# Designing a minibinder for an AHSA1-like domain

How does a helical binder grip a surface where greasy side chains lie among charged ones? Nonpolar groups gain from burial, while charges pay for leaving water unless they find a partner. That is the problem posed by this site on the Activator of Hsp90 ATPase AHSA1-like N-terminal domain-containing protein from the Elliptochloris clade.

Target sequence: MPAPVSQPGRLRWRPAMAKWEERDKRWIVEDRQDGVNVNAWHWQETSRLAWSRQRLADLLTGLTAELDPALGQARVTGVKDLTGEAYVTVRKGNKKLAVYDLTLVLSWAGRWQIDGKEVKGEIRVAEFALANEPEEYEFTCTADASSGSTDAQANLREAMAAQRGKLYTLLAQYVAELGQL

Starting 70-residue binder: VSRESDADREQRRAAKLRILRSLLKRIRRGRPSRRKRLYFDAIIDDDDDDDPEFDAELRAIFDAAMAAAQ

Predicted structure:
Amino acid sequence: MPAPVSQPGRLRWRPAMAKWEERDKRWIVEDRQDGVNVNAWHWQETSRLAWSRQRLADLLTGLTAELDPALGQARVTGVKDLTGEAYVTVRKGNKKLAVYDLTLVLSWAGRWQIDGKEVKGEIRVAEFALANEPEEYEFTCTADASSGSTDAQANLREAMAAQRGKLYTLLAQYVAELGQL
Amino acid sequence: VSRESDADREQRRAAKLRILRSLLKRIRRGRPSRRKRLYFDAIIDDDDDDDPEFDAELRAIFDAAMAAAQ
Repeated sequence: MPAPVSQPGRLRWRPAMAKWEERDKRWIVEDRQDGVNVNAWHWQETSRLAWSRQRLADLLTGLTAELDPALGQARVTGVKDLTGEAYVTVRKGNKKLAVYDLTLVLSWAGRWQIDGKEVKGEIRVAEFALANEPEEYEFTCTADASSGSTDAQANLREAMAAQRGKLYTLLAQYVAELGQL
Repeated sequence: VSRESDADREQRRAAKLRILRSLLKRIRRGRPSRRKRLYFDAIIDDDDDDDPEFDAELRAIFDAAMAAAQ
């Protein structure tokens, strides 16, 4: 008389995503640094979030608004925050896949020459993920209401926001480099 | 080449589930696209000899989500 077989784990998987998610929280821990694939059956993942913060800072700091210098100047000053996941997986046959699901926050600053006022602000790119086309990213550009004047804020924010296409080109470069690690 | 351990298999399964979870989230927020299919296929097609029943279940989940979002 057959007894019911316990279902967790080794022979068959249940299709319910919620059950699987509860069982597989090991990847949430950021202790894993580098993996070495010492046999063909290992799936190795190496978290690259720290590298990603530094590399995005290197690529994006100094991204400059295309603005008549007589009117003003504005540029990205650094990466304020990067949250989410960035991993490189190495699979059977040494095949690599970059996995990323990120929210990026950049700081920018500028000077409106018309009134001499300095403005600070942020660019936020959310939904920056492997499954999304760049058209699906959520882009916002804001100016700090406590900095500068209303005119300086509006004009410099607009000039920085106009760099969205160039920003996305640099993000694509980052993605390509992540996948080569 | 040595045999995959139970711990290594659980690690690989967890990694695939994380990727699938991200894809499902994006299918629900946006629309199905060739990009999402290509990433899913790259994950499964390159590794299917090691865990075919698990991979088949993930494919069924992915295909159902893609069809529902059409």

All structures and binding effects here come from computation, not experiment. Substitutions are in the binder, and each mutant is built on and compared with the current lead, initially the starting design. The modelled pose moves with every mutant, so contacts can also change far from a substitution.

## Glu10Ala/Ala14Glu

Glu10Ala/Ala14Glu leaves computed binding about level, so the starting design stays. In the first helix, position 10 has no steady target contact either way, and Glu14 gives up only alanine's faint touch on target Asp24.

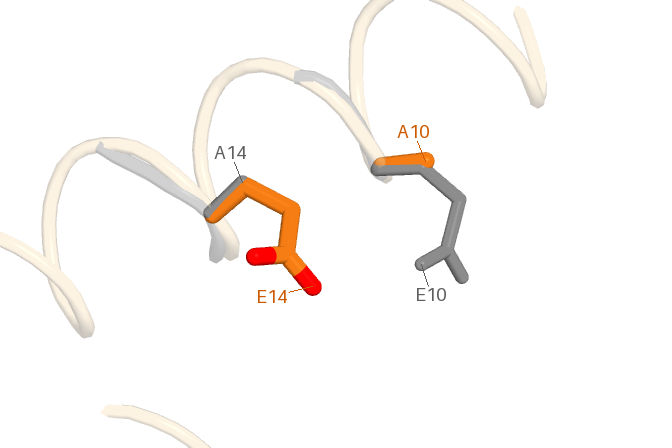
Glu10Ala/Ala14Glu, with old side chains gray and new ones orange; target residues, blue in close-ups, are too distant to appear. These views use one predicted model apiece and draw its polar contacts as dashes; the discussion ignores those that don't recur across predictions.

## Ala14Lys/Glu53Gly

With Ala14Lys/Glu53Gly, computed binding hardly moves, and neither is kept. Lys14 forms no salt bridge with target Asp24, and position 53, in the third helix, remains out of contact.

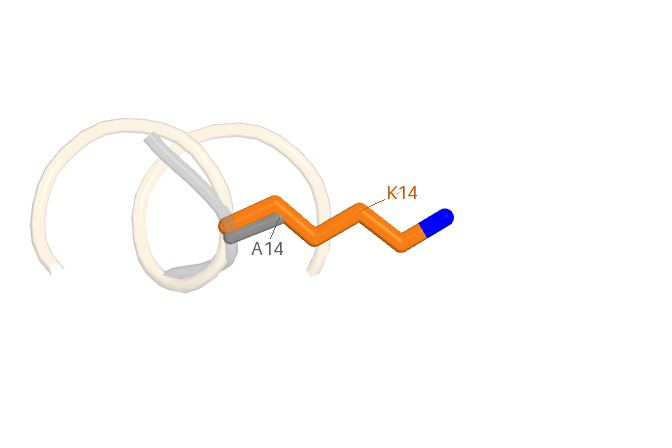
Ala14Lys, with no target residue close enough to draw.

## Asp6Pro/Ala7Glu/Ala14Glu

Asp6Pro/Ala7Glu/Ala14Glu makes little computed difference and is set aside. Positions 6 and 7 stay clear of the target. Glu14 now rests against target Arg14, but binder Arg29 loses its salt bridge to target Glu138, possibly offsetting that.

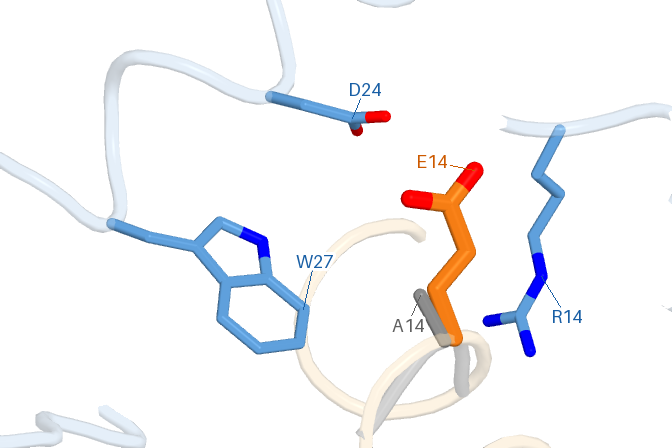
Ala14Glu with target Arg14, Asp24 and Trp27.

## Asp8Glu/Ala15Ser/Ile43Tyr

Computed binding goes up with Asp8Glu/Ala15Ser/Ile43Tyr, which becomes the current lead. In the second helix, Ile43 lay against target Trp43 and Leu97. Tyr43 covers target Leu97, Ala98, Val99 and Leu130 and hydrogen-bonds to the Ala98 backbone, while its own backbone bonds to target Arg91. A ring with a polar tip plausibly suits this greasy patch with an exposed backbone.

Credit is shared, though: Glu8 newly reaches target Trp41, and Ser15 keeps alanine's contact with target Trp43.

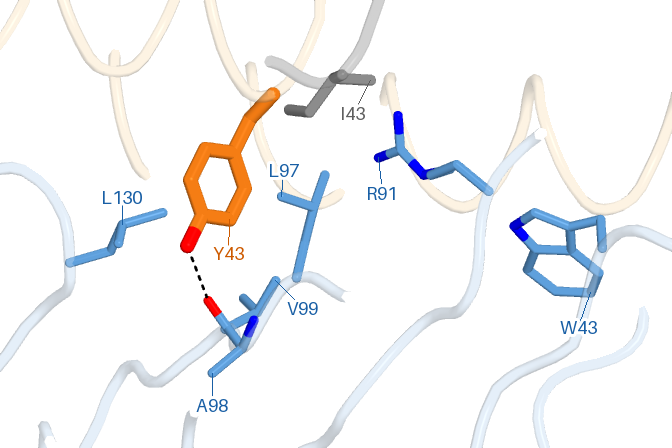
Ile43Tyr with target Trp43, Arg91, Leu97, Ala98, Val99 and Leu130.

## Leu20Tyr/Lys36Tyr

Leu20Tyr/Lys36Tyr sends computed binding down and is dropped. Position 20 trades target Met17 for Trp20. Tyr36 lies against target Ala131 but cannot replace lysine's salt bridge to Glu136. That loss may contribute, as may the altered packing around position 20.

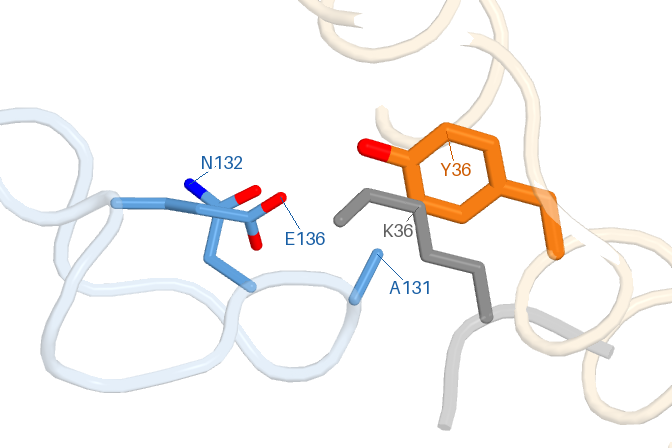
Lys36Tyr with target Ala131, Asn132 and Glu136.

## Ala42Tyr/Phe54Ala/Ala68Gln

For Ala42Tyr/Phe54Ala/Ala68Gln, computed binding goes down, and the lead stands. Tyr42 leans on target Leu97, which alanine only grazed, and bonds to target Arg91 through its backbone. Gln68 finds no partner. Ala54 loses phenylalanine's contact with target Trp20, and binder Leu17 and Leu20 slip off target Met17, so lost nonpolar burial may outweigh the gain.

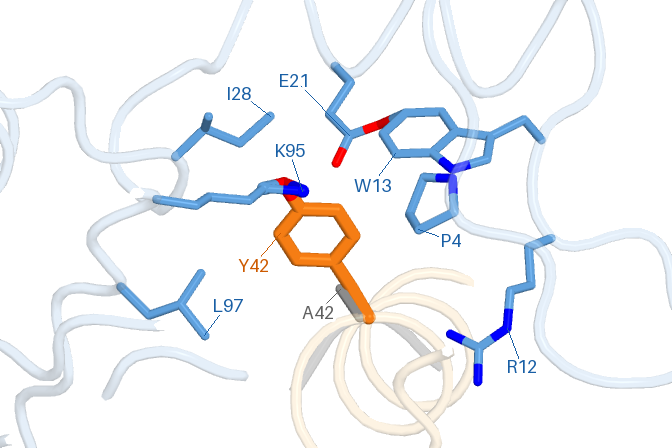
Ala42Tyr with nearby target residues, including Lys95 and Leu97.

## Glu10Arg/Tyr43Ile

Glu10Arg/Tyr43Ile lowers computed binding and is not kept. Arg10 removes a like-charge approach to target Asp24, which ought to help. Ile43, however, retains only target Leu97, losing tyrosine's wider packing and hydrogen bonds. This points to Tyr43 being valuable, without isolating it.

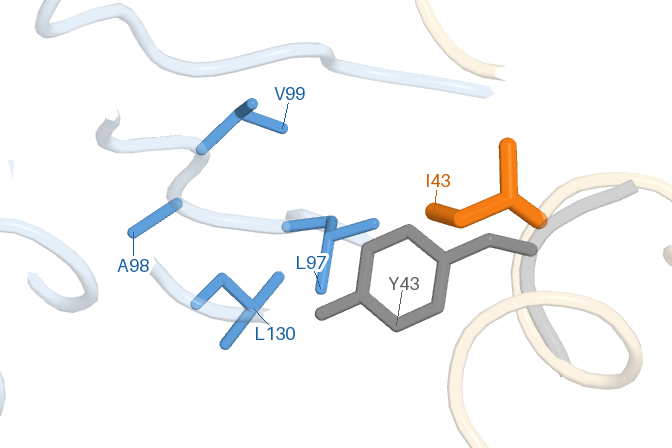
Tyr43Ile with target Leu97, Ala98, Val99 and Leu130.

## Ser22Ile/Ile61Arg

Ser22Ile/Ile61Arg takes computed binding up and becomes the current lead. Ile22 replaces serine's hydrogen bond to target Asp101 with packing against it, and binder Lys25 gains a salt bridge to that aspartate. Arg61 abandons isoleucine's contacts with target Trp13, Ala16 and Met17. With so much given up, the contacts do not clearly explain the gain.

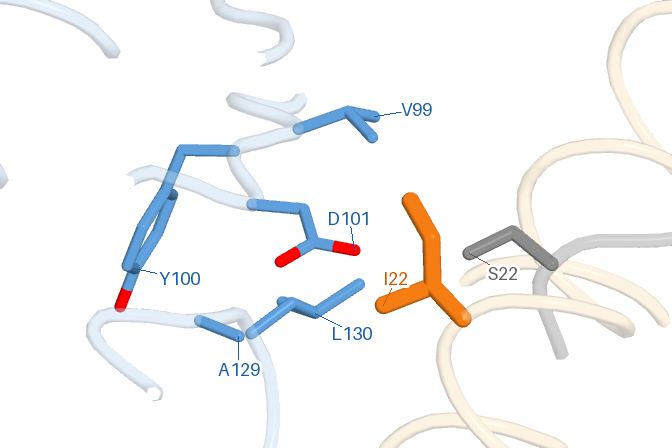
Ser22Ile with target Val99, Tyr100, Asp101, Ala129 and Leu130.

## Gln11Val/Ile22Phe

Computed binding goes down sharply with Gln11Val/Ile22Phe, so both are discarded. Val11 meets target Trp41, where glutamine only brushed Arg32. Phe22 extends beyond target Asp101 to Glu85, Tyr87 and Val99. Despite the added contact, the ring may be shielding acids from water without compensating them. Losing the polar glutamine could also matter.

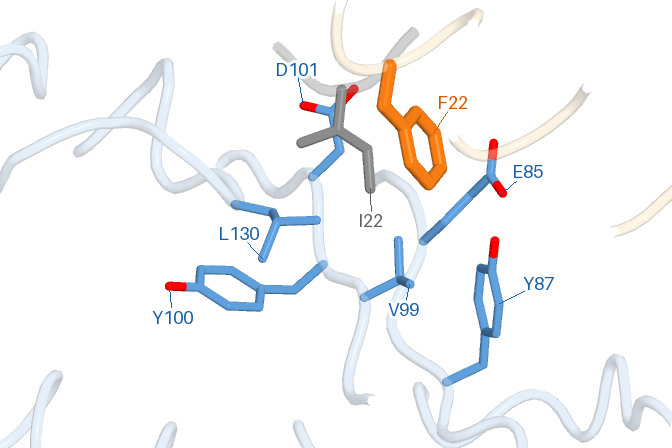
Ile22Phe with target Glu85, Tyr87, Val99 and Asp101.

## Glu8Gln/Phe54Val

Glu8Gln/Phe54Val holds computed binding roughly steady and is not adopted. Gln8 lets go of target Trp41 and His42, suggesting those contacts are worth little. Phe54 has no steady target contact in the current lead, and neither does valine.

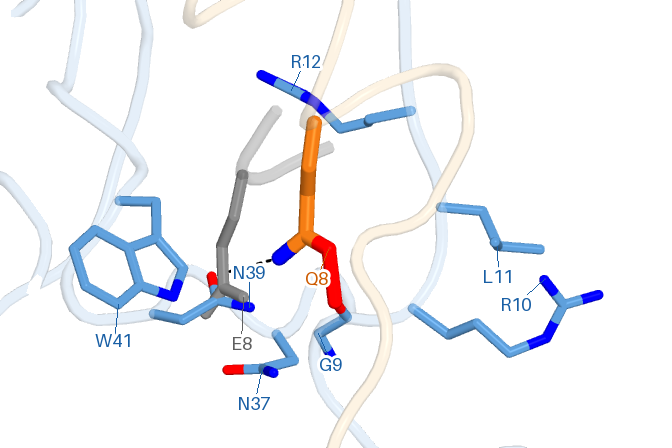
Glu8Gln with nearby target residues, including Asn37, Asn39 and Trp41.

## Asp6Pro/Ala7Glu/Lys16Arg

After Asp6Pro/Ala7Glu/Lys16Arg, computed binding is much the same, as is the choice of lead. Pro6 has no partner, and Glu7 just grazes target Arg23. Arg16 brings positive charge close to target Arg91, perhaps balanced by a new salt bridge from binder Asp46 to that residue.

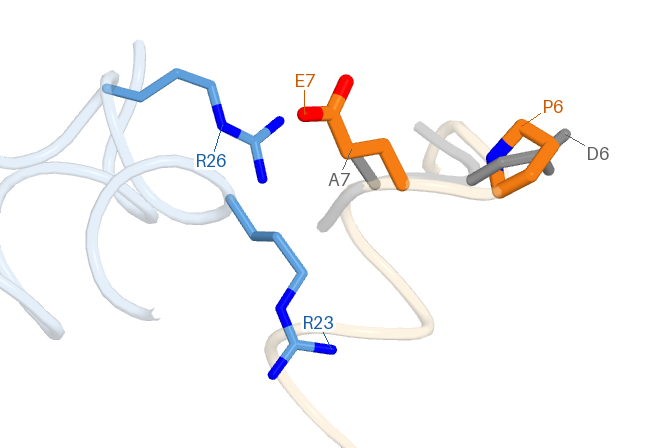
Asp6Pro/Ala7Glu with target Arg23 and Arg26.

## Arg12His/Glu53Phe/Glu57Trp

Arg12His/Glu53Phe/Glu57Trp brings computed binding down and is left behind. None of these positions holds the target steadily, before or after. The cost may be indirect, since binder Tyr43 loses its hold on target Ala98 and Val99.

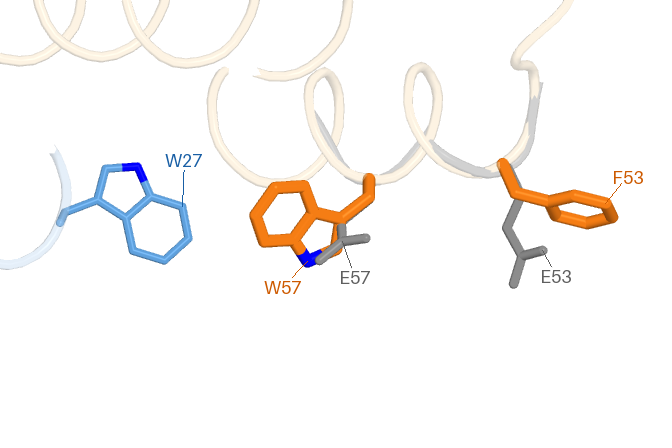
Glu53Phe/Glu57Trp with target Trp27.

## Arg13Lys/Arg35Phe

Computed binding drops with Arg13Lys/Arg35Phe, and the lead is retained. Position 13 is out of contact either way. Phe35 keeps arginine's packing against target Ala131 and Glu133 and adds Met1, but forfeits the Glu133 salt bridge. This acidic loop probably prefers a cation, although binder Tyr43 also loses its bond to target Ala98.

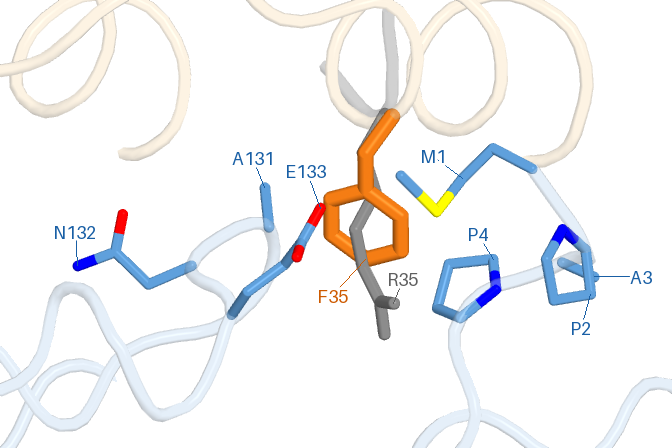
Arg35Phe with target Met1, Ala131, Asn132 and Glu133.

## Arg18Phe/Glu57Tyr

With Arg18Phe/Glu57Tyr, computed binding goes down, so neither stays. Arg18 bridged target Glu45 and Glu85 while lying against Tyr87. Phe18 touches target Trp43, Glu85, Tyr87 and Val99, and Tyr57 newly reaches target Trp20. The added packing apparently cannot repay the lost charge pairing, and the bond from binder Tyr43 to target Ala98 goes too.

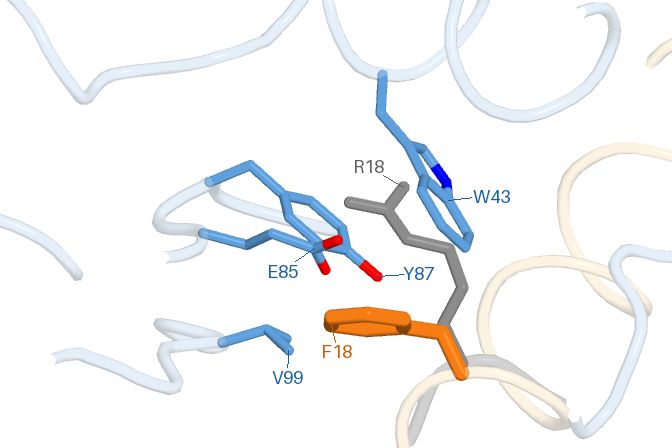
Arg18Phe with target Trp43, Glu85, Tyr87 and Val99.

## Asp6Pro/Asp45Met/Asp63Glu

Asp6Pro/Asp45Met/Asp63Glu raises computed binding and becomes the current lead. None of these positions contacts the target steadily, before or after, so direct contacts offer no explanation. Binder Gln11 does gain a hydrogen bond to the backbone of target Trp43. Pro6 was also in earlier neutral mutants and cannot be credited alone.

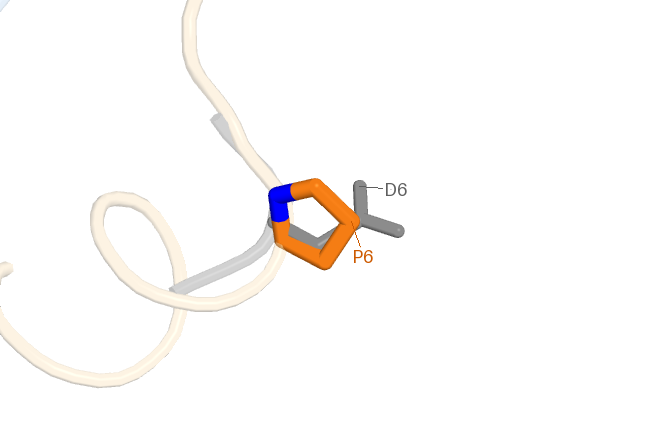
Asp6Pro, with no target residue close enough to draw.

## Lys36Ile/Asp46Ala

Computed binding is essentially unchanged by Lys36Ile/Asp46Ala, which is not carried forward. Ile36 still touches target Ala131 but loses the Glu136 salt bridge, and Ala46, in a loop, loses the bridge to target Lys95. Binder Arg29 gains one to target Glu127. The lost pairs look dispensable, so Glu136 alone is unlikely to explain the Leu20Tyr/Lys36Tyr decline.

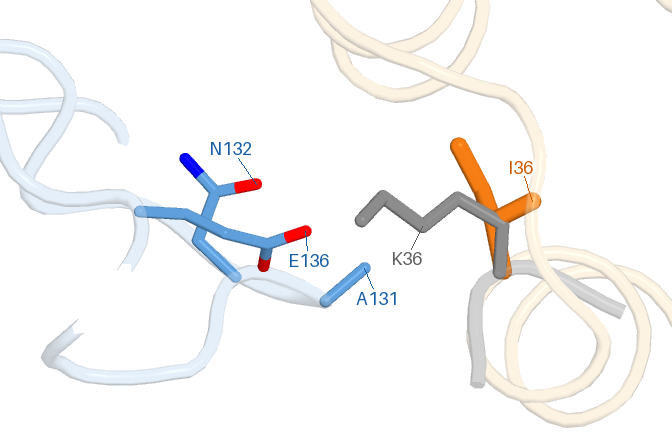
Lys36Ile with target Ala131, Asn132 and Glu136.

## Glu10Ala/Asp47Asn

Glu10Ala/Asp47Asn moves computed binding up, making it the current lead. Ala10 settles against target Ile28, where glutamate had no steady contact. Asn47, in a loop, stays against target Trp43 and swaps a salt bridge to Arg91 for a hydrogen bond. Binder Ala7 and Arg13 also engage target Arg32 and Trp27, respectively.

A small side chain may let the first helix sit closer. Glu10Ala was neutral alongside Ala14Glu, however, so context or Asn47 may matter.

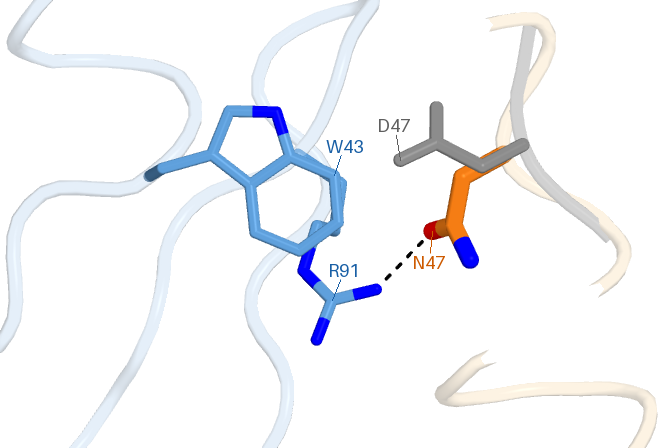
Asp47Asn with target Trp43 and Arg91.

## Ala7Glu/Gln11Leu/Lys16Arg

Computed binding falls steeply with Ala7Glu/Gln11Leu/Lys16Arg, and the lead stays. Glu7 loses target Arg32, Leu11 cannot make glutamine's hydrogen bond to the target Trp43 backbone, and Arg16 leaves Trp43 to approach the like charge of target Arg91. Ala7Glu and Lys16Arg were tolerated in an earlier lead, which casts suspicion on Gln11Leu without proving it responsible.

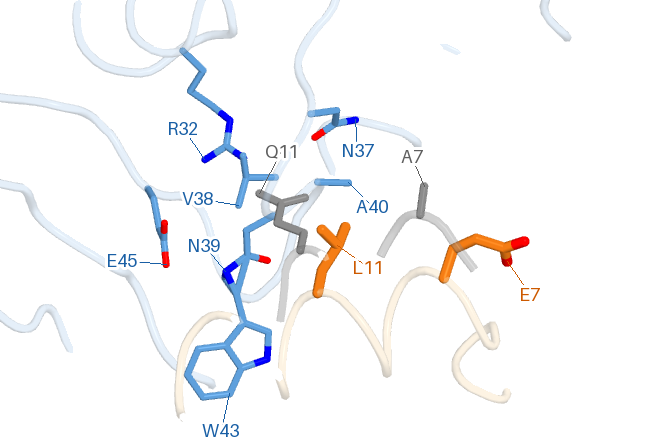
Ala7Glu/Gln11Leu with nearby target residues, including Arg32, Trp43 and Glu45.

## The final design

The best design overall carries Asp6Pro/Asp8Glu/Glu10Ala/Ala15Ser/Ser22Ile/Ile43Tyr/Asp45Met/Asp47Asn/Ile61Arg/Asp63Glu. Its computed binding is far above the start, with a confidently predicted interface.

Final sequence: VSRESPAERAQRRASKLRILRILLKRIRRGRPSRRKRLYFDAYIMDNDDDDPEFDAELRARFEAAMAAAQ

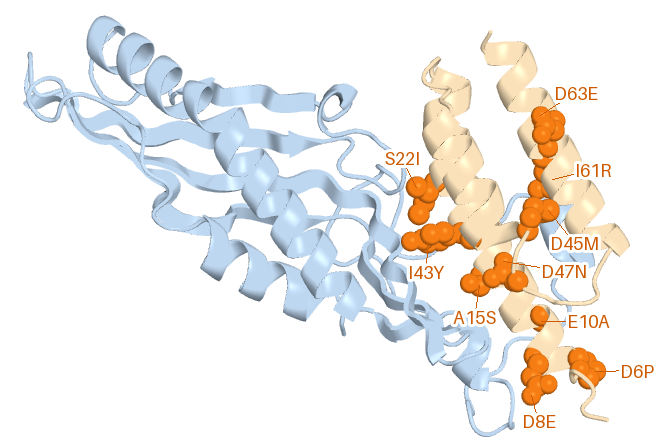
The final complex, with the target pale blue, the binder pale orange and side chains that differ from the start as orange spheres.

## What this target wants from a binder

The predictions favor tyrosine at binder position 43, covering target Leu97, Val99 and Leu130 while bonding to the Ala98 backbone. They favor cations facing the target's acids: Arg18 at Glu45 and Glu85, and Arg35 at Glu133. Binder Arg26 and Arg29 also pair with target Glu127, though neither was varied.

Along the first helix, the favored pattern is small Ala10 and Ala14 against target Ile28, polar Gln11 at the target Trp43 backbone, and aliphatic Ile22 beside target Asp101. In the loop, neutral Asn47 suffices opposite target Arg91.

The predictions argue against replacing paired arginines with rings, putting phenylalanine at 22, or making position 11 hydrophobic, which featured in both steep declines. Apart from Tyr43, every new phenylalanine, tyrosine or tryptophan came in a mutant with lower computed binding. Since substitutions always came in groups, these preferences remain inferences.